The target is an RNase H type-1 domain-containing protein, or possibly one domain of it: MMATDVYVETSINAPQEKKRKWGYVLEAPGGRTVYQLGETTGTMHGITLQVLIKALRRYQKPSRITIHAADEWVMQMLLHQLPAWELNGFTNAKGEPIKYREDWEQLAKLVKIHTITIAPGRHAYSAWLQSEMEKMERGK

The starting binder is a nanobody: EVQLVESGGGLVQPGRSLTLSCAASGFTVSINPMGWYRQAPGKQRELVAAIYGDNTNYADSVKGRFTISRDNAKNSIYLQMNSLRPEDTALYYCAAKLTVQSPIYWGQGTQVTVSS

Here is the predicted structure of the unmutated complex.
Amino acid sequence: MMATDVYVETSINAPQEKKRKWGYVLEAPGGRTVYQLGETTGTMHGITLQVLIKALRRYQKPSRITIHAADEWVMQMLLHQLPAWELNGFTNAKGEPIKYREDWEQLAKLVKIHTITIAPGRHAYSAWLQSEMEKMERGK
Amino acid sequence: EVQLVESGGGLVQPGRSLTLSCAASGFTVSINPMGWYRQAPGKQRELVAAIYGDNTNYADSVKGRFTISRDNAKNSIYLQMNSLRPEDTALYYCAAKLTVQSPIYWGQGTQVTVSS
């Protein structure tokens, strides 16, 4: 099973709910890529989660995937907190449903299908995705 | 090999107390999410309590009555069940989740029956 990479970006790094551009790149061994850009209203974390789910659903079979995303909170929660959420029914310390619960539930199912490694921070496609999202803005 | 072995179940009268124990092997309880689930006949398995690091979570139906705890030296978790009610009657399971990739590991269960 060859290693593959998913790269994720959003156009605005402020946390609050805004109309945001987003993009992902899937890179296979040998350097072949597919990508998608879009625009959706949501928080930075919410959009990052939704984009990750979209990207991971494109894989047709169990794969070895490294996820690259700048959203540190999403990456930390995926790595360290998601196992605990699966055990406690996706609730916080107060017993309330966690924020983005439905997205975290979907992501939990997807990461069970694949072998996942996390690489937080700026990545090889950061500059390219930002440039492509900026072109979308100019064409409007 | 990951193993979870529950003990401490039994038949008790309403209002009494029980302590369940779960001995873990194949991993370290202090650094992994763990919890107690229960399943009554004809019902879905439900969360009772969970522990991860210094954080605990409880189902609303047991808050104030049940306490989850951990003994790192014995590599075990416990469930102290006070003020037991007939609706607490169920098969109680110890559970652990080690990585995002792993299944939830389950023990065999220990029966708790609360009846007058």
């Amino acid at each position: 099973m060859m290693a593959t990479d998913v790269y994720v970006e959003t156009s605005i790094n402020a946390p609050q709910e805004k109309k945001r551009k987003w993009g992902y790149v899937l890179e296979a061994p040998g350097g072949r890529t597919v990508y998608q850009l879009g625009e959706t209203t949501g928080t930075m974390h919410g959009i990052t989660l939704q984009v990750l789910i979209k990207a991971l659903r494109r894989y047709q079979k169990p794969s070895r995937i490294t996820i690259h995303a700048a959203d540190e909170w999403v990456m930390q929660m995926l790595l360290h907190q998601l196992p605990a959420w699966e055990l406690n029914g996706f609730t916080n310390a107060k017993g309330e449903p966690i924020k983005y619960r439905e997205d975290w539930e979907q992501l939990a199912k997807l990461v069970k299908i694949h072998t996942i490694t996390i690489a937080p921070g700026r990545h090889a496609y950061s500059a390219w995705l930002q440039s492509e999202m900026e072109k979308m803005e100019r064409g409007k | 090999e990951v193993q979870l072995v529950e003990s401490g179940g039994g038949l008790v009268q309403p209002g009494r107390s029980l302590t369940l124990s779960c001995a873990a092997s194949g991993f370290t309880v202090s650094i992994n999410p763990m919890g107690w689930y229960r399943q009554a006949p004809g019902k879905q398995r439900e969360l009772v309590a969970a522990i991860y690091g210094d954080n605990t979570n409880y189902a609303d139906s047991v808050k104030g009555r049940f306490t989850i705890s951990r003994d790192n030296a014995k590599n075990s978790i416990y469930l102290q069940m006070n003020s037991l009610r007939p609706e607490d009657t169920a098969l109680y399971y110890c559970a652990a989740k080690l990585t995002v990739q792993s299944p939830i590991y389950w023990g065999q269960g220990t029966q708790v029956t609360v009846s007058s």

Residues are numbered sequentially along each chain, without an antibody numbering scheme. The site combines a largely helical stretch of the target, Leu78 to Asn88, with the following loop and a second segment from Val111 to Ile118. The nanobody meets it with all three CDR loops and part of its framework. All structures here are predicted, and the binding outcomes are computed from them rather than measured.

What happens if the binder's CDR3 changes valine 100 to phenylalanine and isoleucine 104 to arginine? Val100 rests against target Pro83 and Val111, and Ile104 against Leu87. Computed binding goes down, and no reliable pose emerges. A charge beside Leu87 could be costly, but this step cannot separate the two mutations.

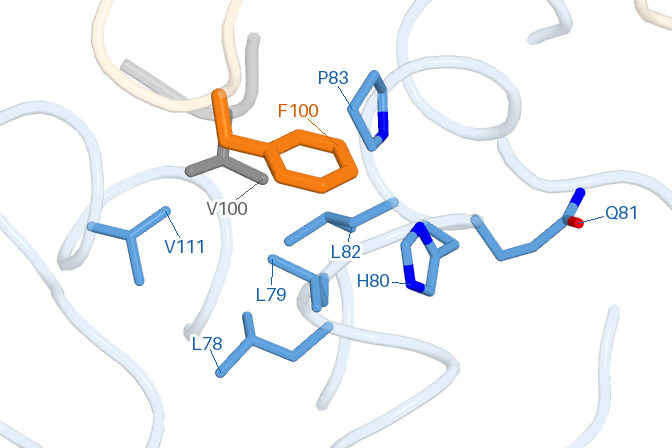
Valine 100 to phenylalanine is laid onto the earlier pose near target Pro83 and Val111, with the old side chain gray, the new orange and the target blue. Dashes in these pictures mark polar contacts in a single prediction; the text counts only contacts that most of the models share.

How about asparagine 57 to tyrosine alone? In CDR2, Asn57 touches target Asn88 and hydrogen-bonds to the backbone of Asn92. The modelled interaction gets much weaker. The binder cannot be placed with confidence, perhaps because a bulky ring cannot reproduce the small amide's hydrogen bond.

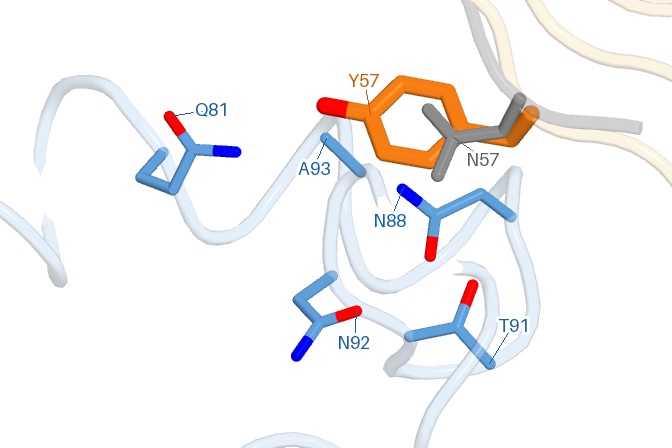
Asparagine 57 to tyrosine appears with target Asn88 and Asn92.

What does valine 100 to glutamate do, putting a charge where the binder touches target Pro83 and Val111? Computed binding stays about level, and the mutation is not kept. The binder adopts a different pose, where a salt bridge from Glu100 to target Lys109 may offset the lost nonpolar contact.

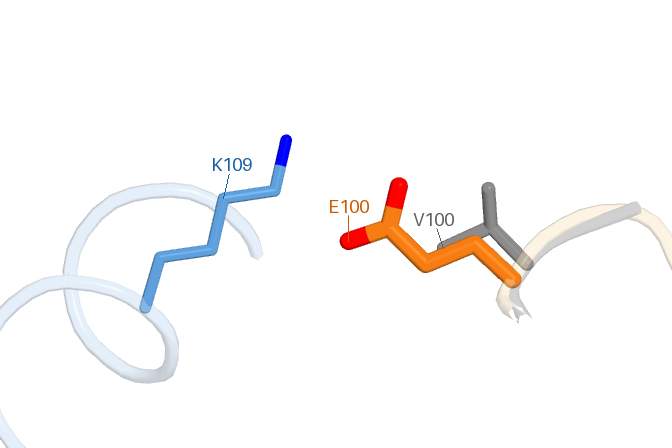
Valine 100 to glutamate is shown by target Lys109, with the old binder laid onto the new pose.

What follows from tyrosine 52 to lysine with valine 100 to asparagine? Tyr52 of CDR2 hydrogen-bonds to the backbone of target His80 and leans on Ala84, while Val100 meets Pro83 and Val111. The pair is predicted to destabilize the complex greatly. No dependable pose remains, plausibly because two packing groups give way to more polar ones.

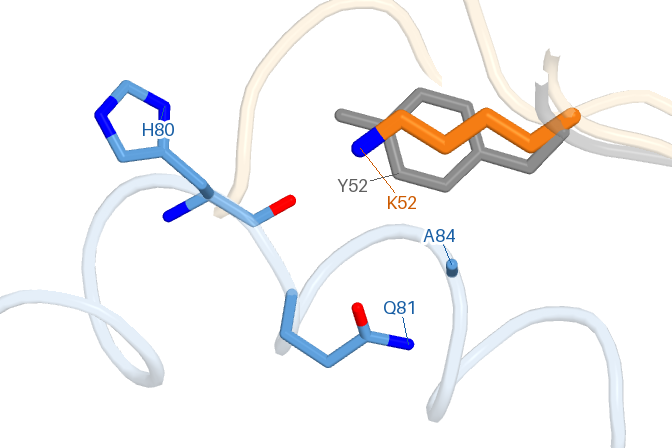
Tyrosine 52 to lysine is laid onto the earlier pose near target His80 and Ala84.

How do proline 33 to serine and alanine 50 to valine fare? Pro33 of CDR1 sits against target Pro83 and Ala84, and Ala50 of CDR2 grazes Asn88. Computed binding goes down sharply, leaving the pose uncertain. Serine may lack proline's rigid nonpolar surface, or branched valine may crowd the interface.

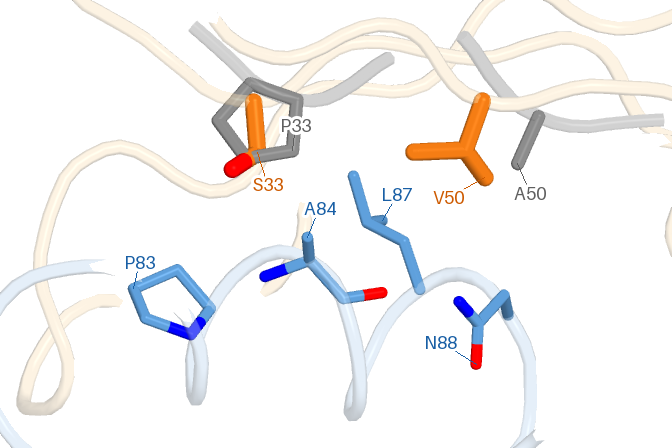
Proline 33 to serine and alanine 50 to valine appear with target Pro83, Ala84 and Asn88.

And alanine 50 to serine with glutamine 101 to valine? Ala50 only brushes target Asn88, whereas Gln101 of CDR3 hydrogen-bonds to the backbone of target His114 and touches Thr115. The modelled interaction becomes far weaker, with no trustworthy pose. Valine's side chain cannot form hydrogen bonds, a possible cause, though Ser50 may contribute.

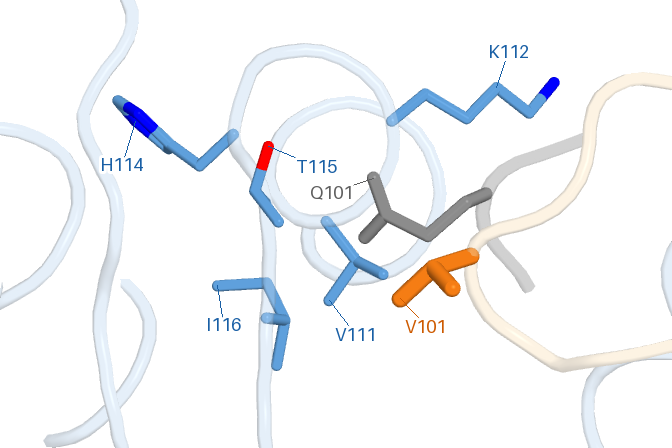
Glutamine 101 to valine is drawn with target His114 and Thr115.

What about lysine 97 to tyrosine? Lys97 of CDR3 lies along target Pro83, Glu86 and Leu87, forming a salt bridge with Glu86 but sitting near the like-charged Lys112. This mutation is predicted to destabilize the complex severely. No clear pose results, and the ring may be too bulky to replace a flexible partner for Glu86.

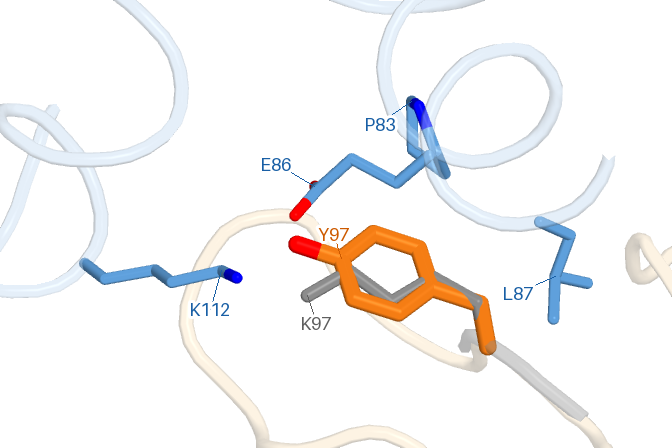
Lysine 97 to tyrosine is laid onto the earlier pose near target Glu86 and Lys112.

Where does valine 100 to leucine lead, lengthening the side chain that meets target Pro83 and Val111? Computed binding goes up, and this becomes the working design. Leu100 reaches target Leu78, Leu82, Val111 and Ile116, probably shielding more of this hydrophobic patch from water.

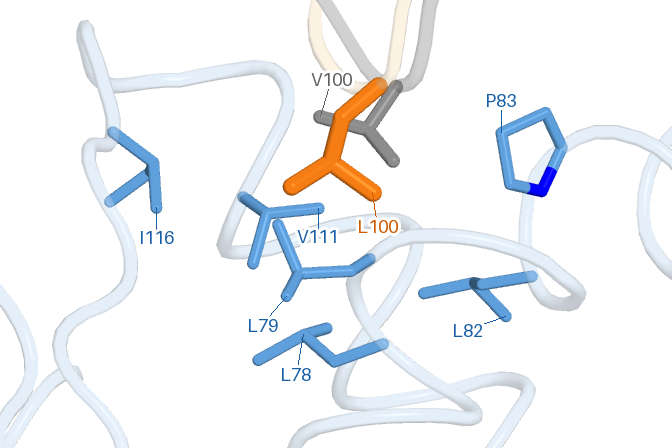
Valine 100 to leucine appears among target Leu78, Leu82, Val111 and Ile116.

What comes of proline 33 to methionine with serine 102 to glycine? Pro33 now contacts target Pro83, Ala84 and Leu87, while Ser102 of CDR3 skims Lys112. The modelled interaction gets far weaker, and the pose is unresolved. Removing proline and adding glycine both free the backbone, which may loosen these loops.

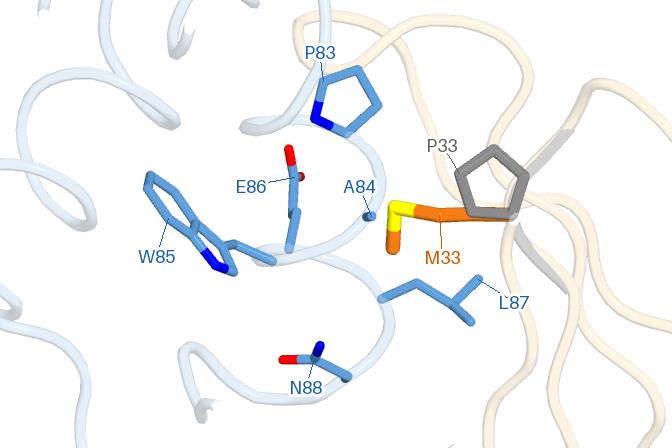
Proline 33 to methionine is laid onto the earlier pose near target Pro83, Ala84 and Leu87.

How does the binder respond to threonine 28 to serine and leucine 100 to phenylalanine? Thr28 of CDR1 has no consistent target contact, and Leu100 occupies the hydrophobic patch. The step is predicted to stabilize the complex, so both mutations are kept. Phe100 touches target Leu78, Leu79, Pro83, Val111, Ile116 and Ile118, and binder Asn57 gains a hydrogen bond to target Asn88. The broad ring is the likelier cause, though it is not tested alone. In hindsight, Arg104 becomes the main suspect in the first step.

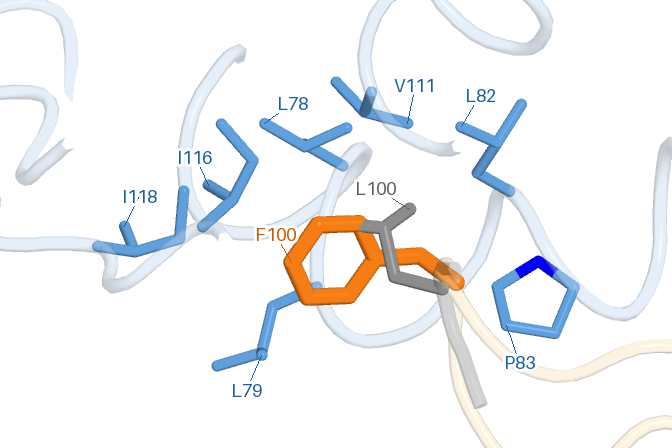
Leucine 100 to phenylalanine is shown with target Leu78, Leu79, Val111 and Ile118.

What is the effect of alanine 95 to leucine, at the base of CDR3, where Ala95 hardly reaches target Leu87? Computed binding is essentially unchanged, so alanine stays. Leu95 does settle against Leu87, a reminder that added contact need not bring a predicted gain.

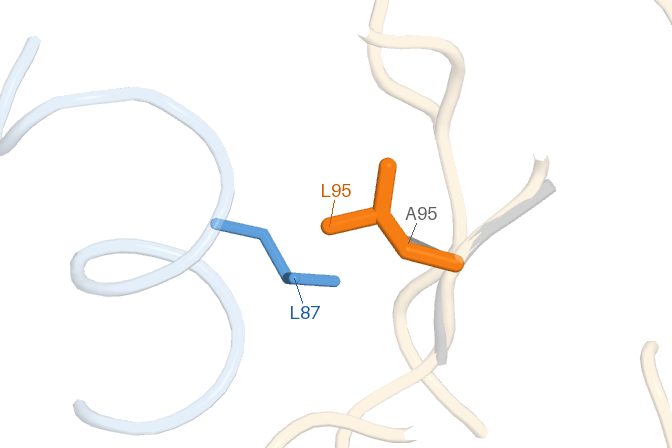
Alanine 95 to leucine appears beside target Leu87.

What if tyrosine 52 to leucine accompanies phenylalanine 100 to aspartate? Tyr52 engages target His80 and Ala84, and Phe100 covers the hydrophobic patch. Computed binding goes down steeply. The pose shifts: Leu52 meets target Pro83 and Glu86, while Asp100 pairs with target Lys109 but approaches the negative Glu86. Binder Pro33 leaves its former partners, and framework Tyr37 loses its hydrogen bond to the backbone of target Leu87. The new contacts apparently cannot replace those of the two rings.

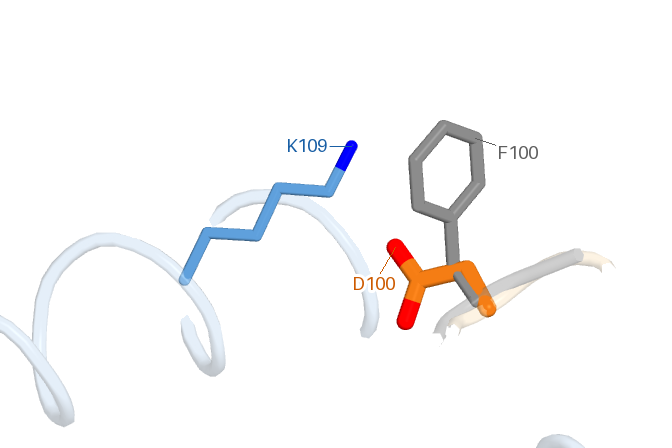
Phenylalanine 100 to aspartate is shown by target Lys109, with the old binder laid onto the new pose.

How do asparagine 57 to tyrosine and glutamine 101 to threonine work out? Asn57 hydrogen-bonds to target Asn88 and Asn92, and Gln101 now bonds to the target backbone at Val111, His114 and Ile116. The modelled interaction gets much weaker. Tyr57 lies against target Asn88, Asn92 and Ala93, and Thr101 against Val111 and Ile116, but neither keeps the hydrogen bonds. Packing alone seems a poor substitute.

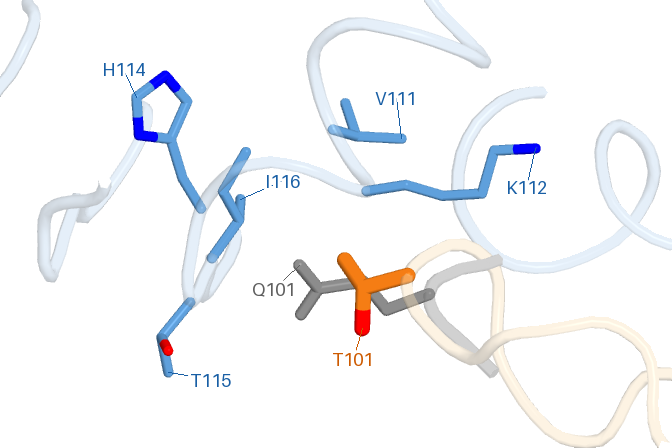
Glutamine 101 to threonine is drawn with target Val111, His114 and Ile116.

What happens with glycine 53 to lysine and isoleucine 104 to arginine? Gly53 of CDR2 makes no lasting target contact, while Ile104 rests on target Leu87. Together they are predicted to destabilize the complex greatly, and no convincing pose appears. Arg104 again seems ill suited to a nonpolar neighbor, although replacing glycine could also strain CDR2.

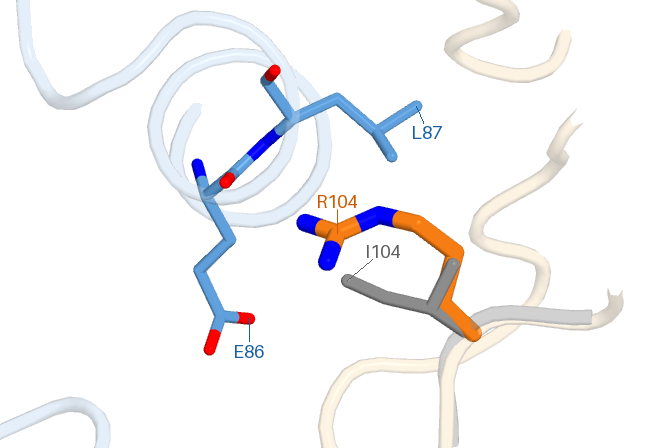
Isoleucine 104 to arginine is laid onto the earlier pose near target Glu86 and Leu87.

What about asparagine 55 to tyrosine with threonine 99 to methionine? Asn55 of CDR2 has no regular partner on the target, and Thr99 of CDR3 just grazes target Pro83. Computed binding goes down a long way, with no reliable pose. The sparse contacts do not explain this loss.

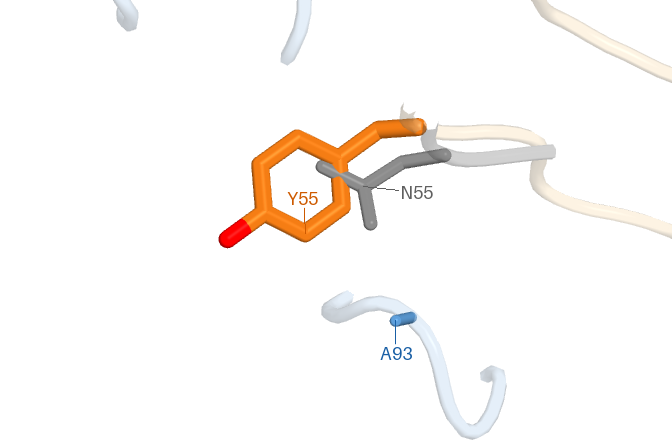
Asparagine 55 to tyrosine appears with target Ala93.

Where do threonine 56 to valine and lysine 97 to glutamine take the design? Thr56 of CDR2 brushes target Ala93, and Lys97 holds its salt bridge to target Glu86, near Lys112. The modelled interaction gets stronger, and both mutations join the working design. Val56 still only brushes Ala93, while Gln97 touches Pro83 and hydrogen-bonds to Glu86. Binder Phe100 gains a backbone hydrogen bond with Lys112, and Gln101 loses contact with target Thr115. A neutral amide may satisfy Glu86 without repelling Lys112, though Val56 could share the credit.

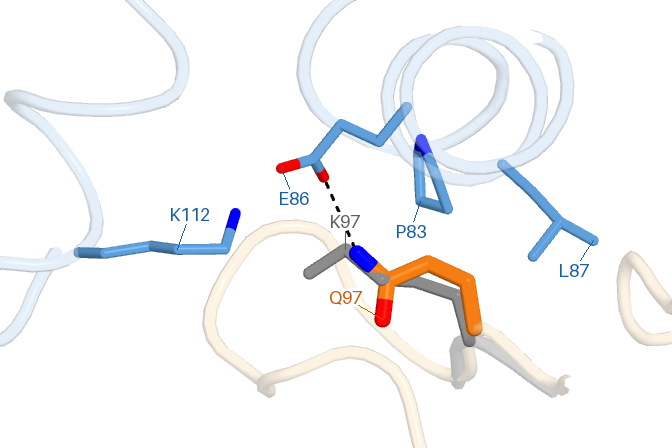
Lysine 97 to glutamine is shown with target Pro83, Glu86 and Lys112.

The best design overall carries threonine 28 to serine, threonine 56 to valine, lysine 97 to glutamine and valine 100 to phenylalanine: EVQLVESGGGLVQPGRSLTLSCAASGFSVSINPMGWYRQAPGKQRELVAAIYGDNVNYADSVKGRFTISRDNAKNSIYLQMNSLRPEDTALYYCAAQLTFQSPIYWGQGTQVTVSS

Its computed binding is far above that of the start, and its interface is predicted with moderate confidence.

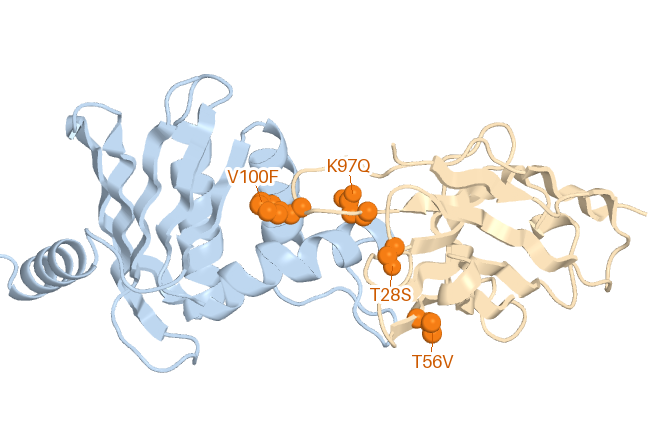
The whole final complex shows the target in pale blue, the binder in pale orange and the changed side chains as orange spheres.

For this target, the predictions favor a large hydrophobic side chain at binder position 100, covering the target patch around Leu78, Val111 and Ile116. They also favor amides at the polar contacts: binder Gln97 facing target Glu86, Asn57 facing Asn88 and the Asn92 backbone, and Gln101 along the backbone of Val111, His114 and Ile116.

Around these, the favored design keeps rigid Pro33 and nonpolar Ile104 against the target helix, with Tyr37 and Tyr52 bonding to its backbone. The predictions discourage tyrosine at binder positions 57 and 97. Less certainly, since the mutations come in pairs, they also discourage arginine at 104, small polar residues at 100, and replacing Pro33, Tyr52 or Gln101.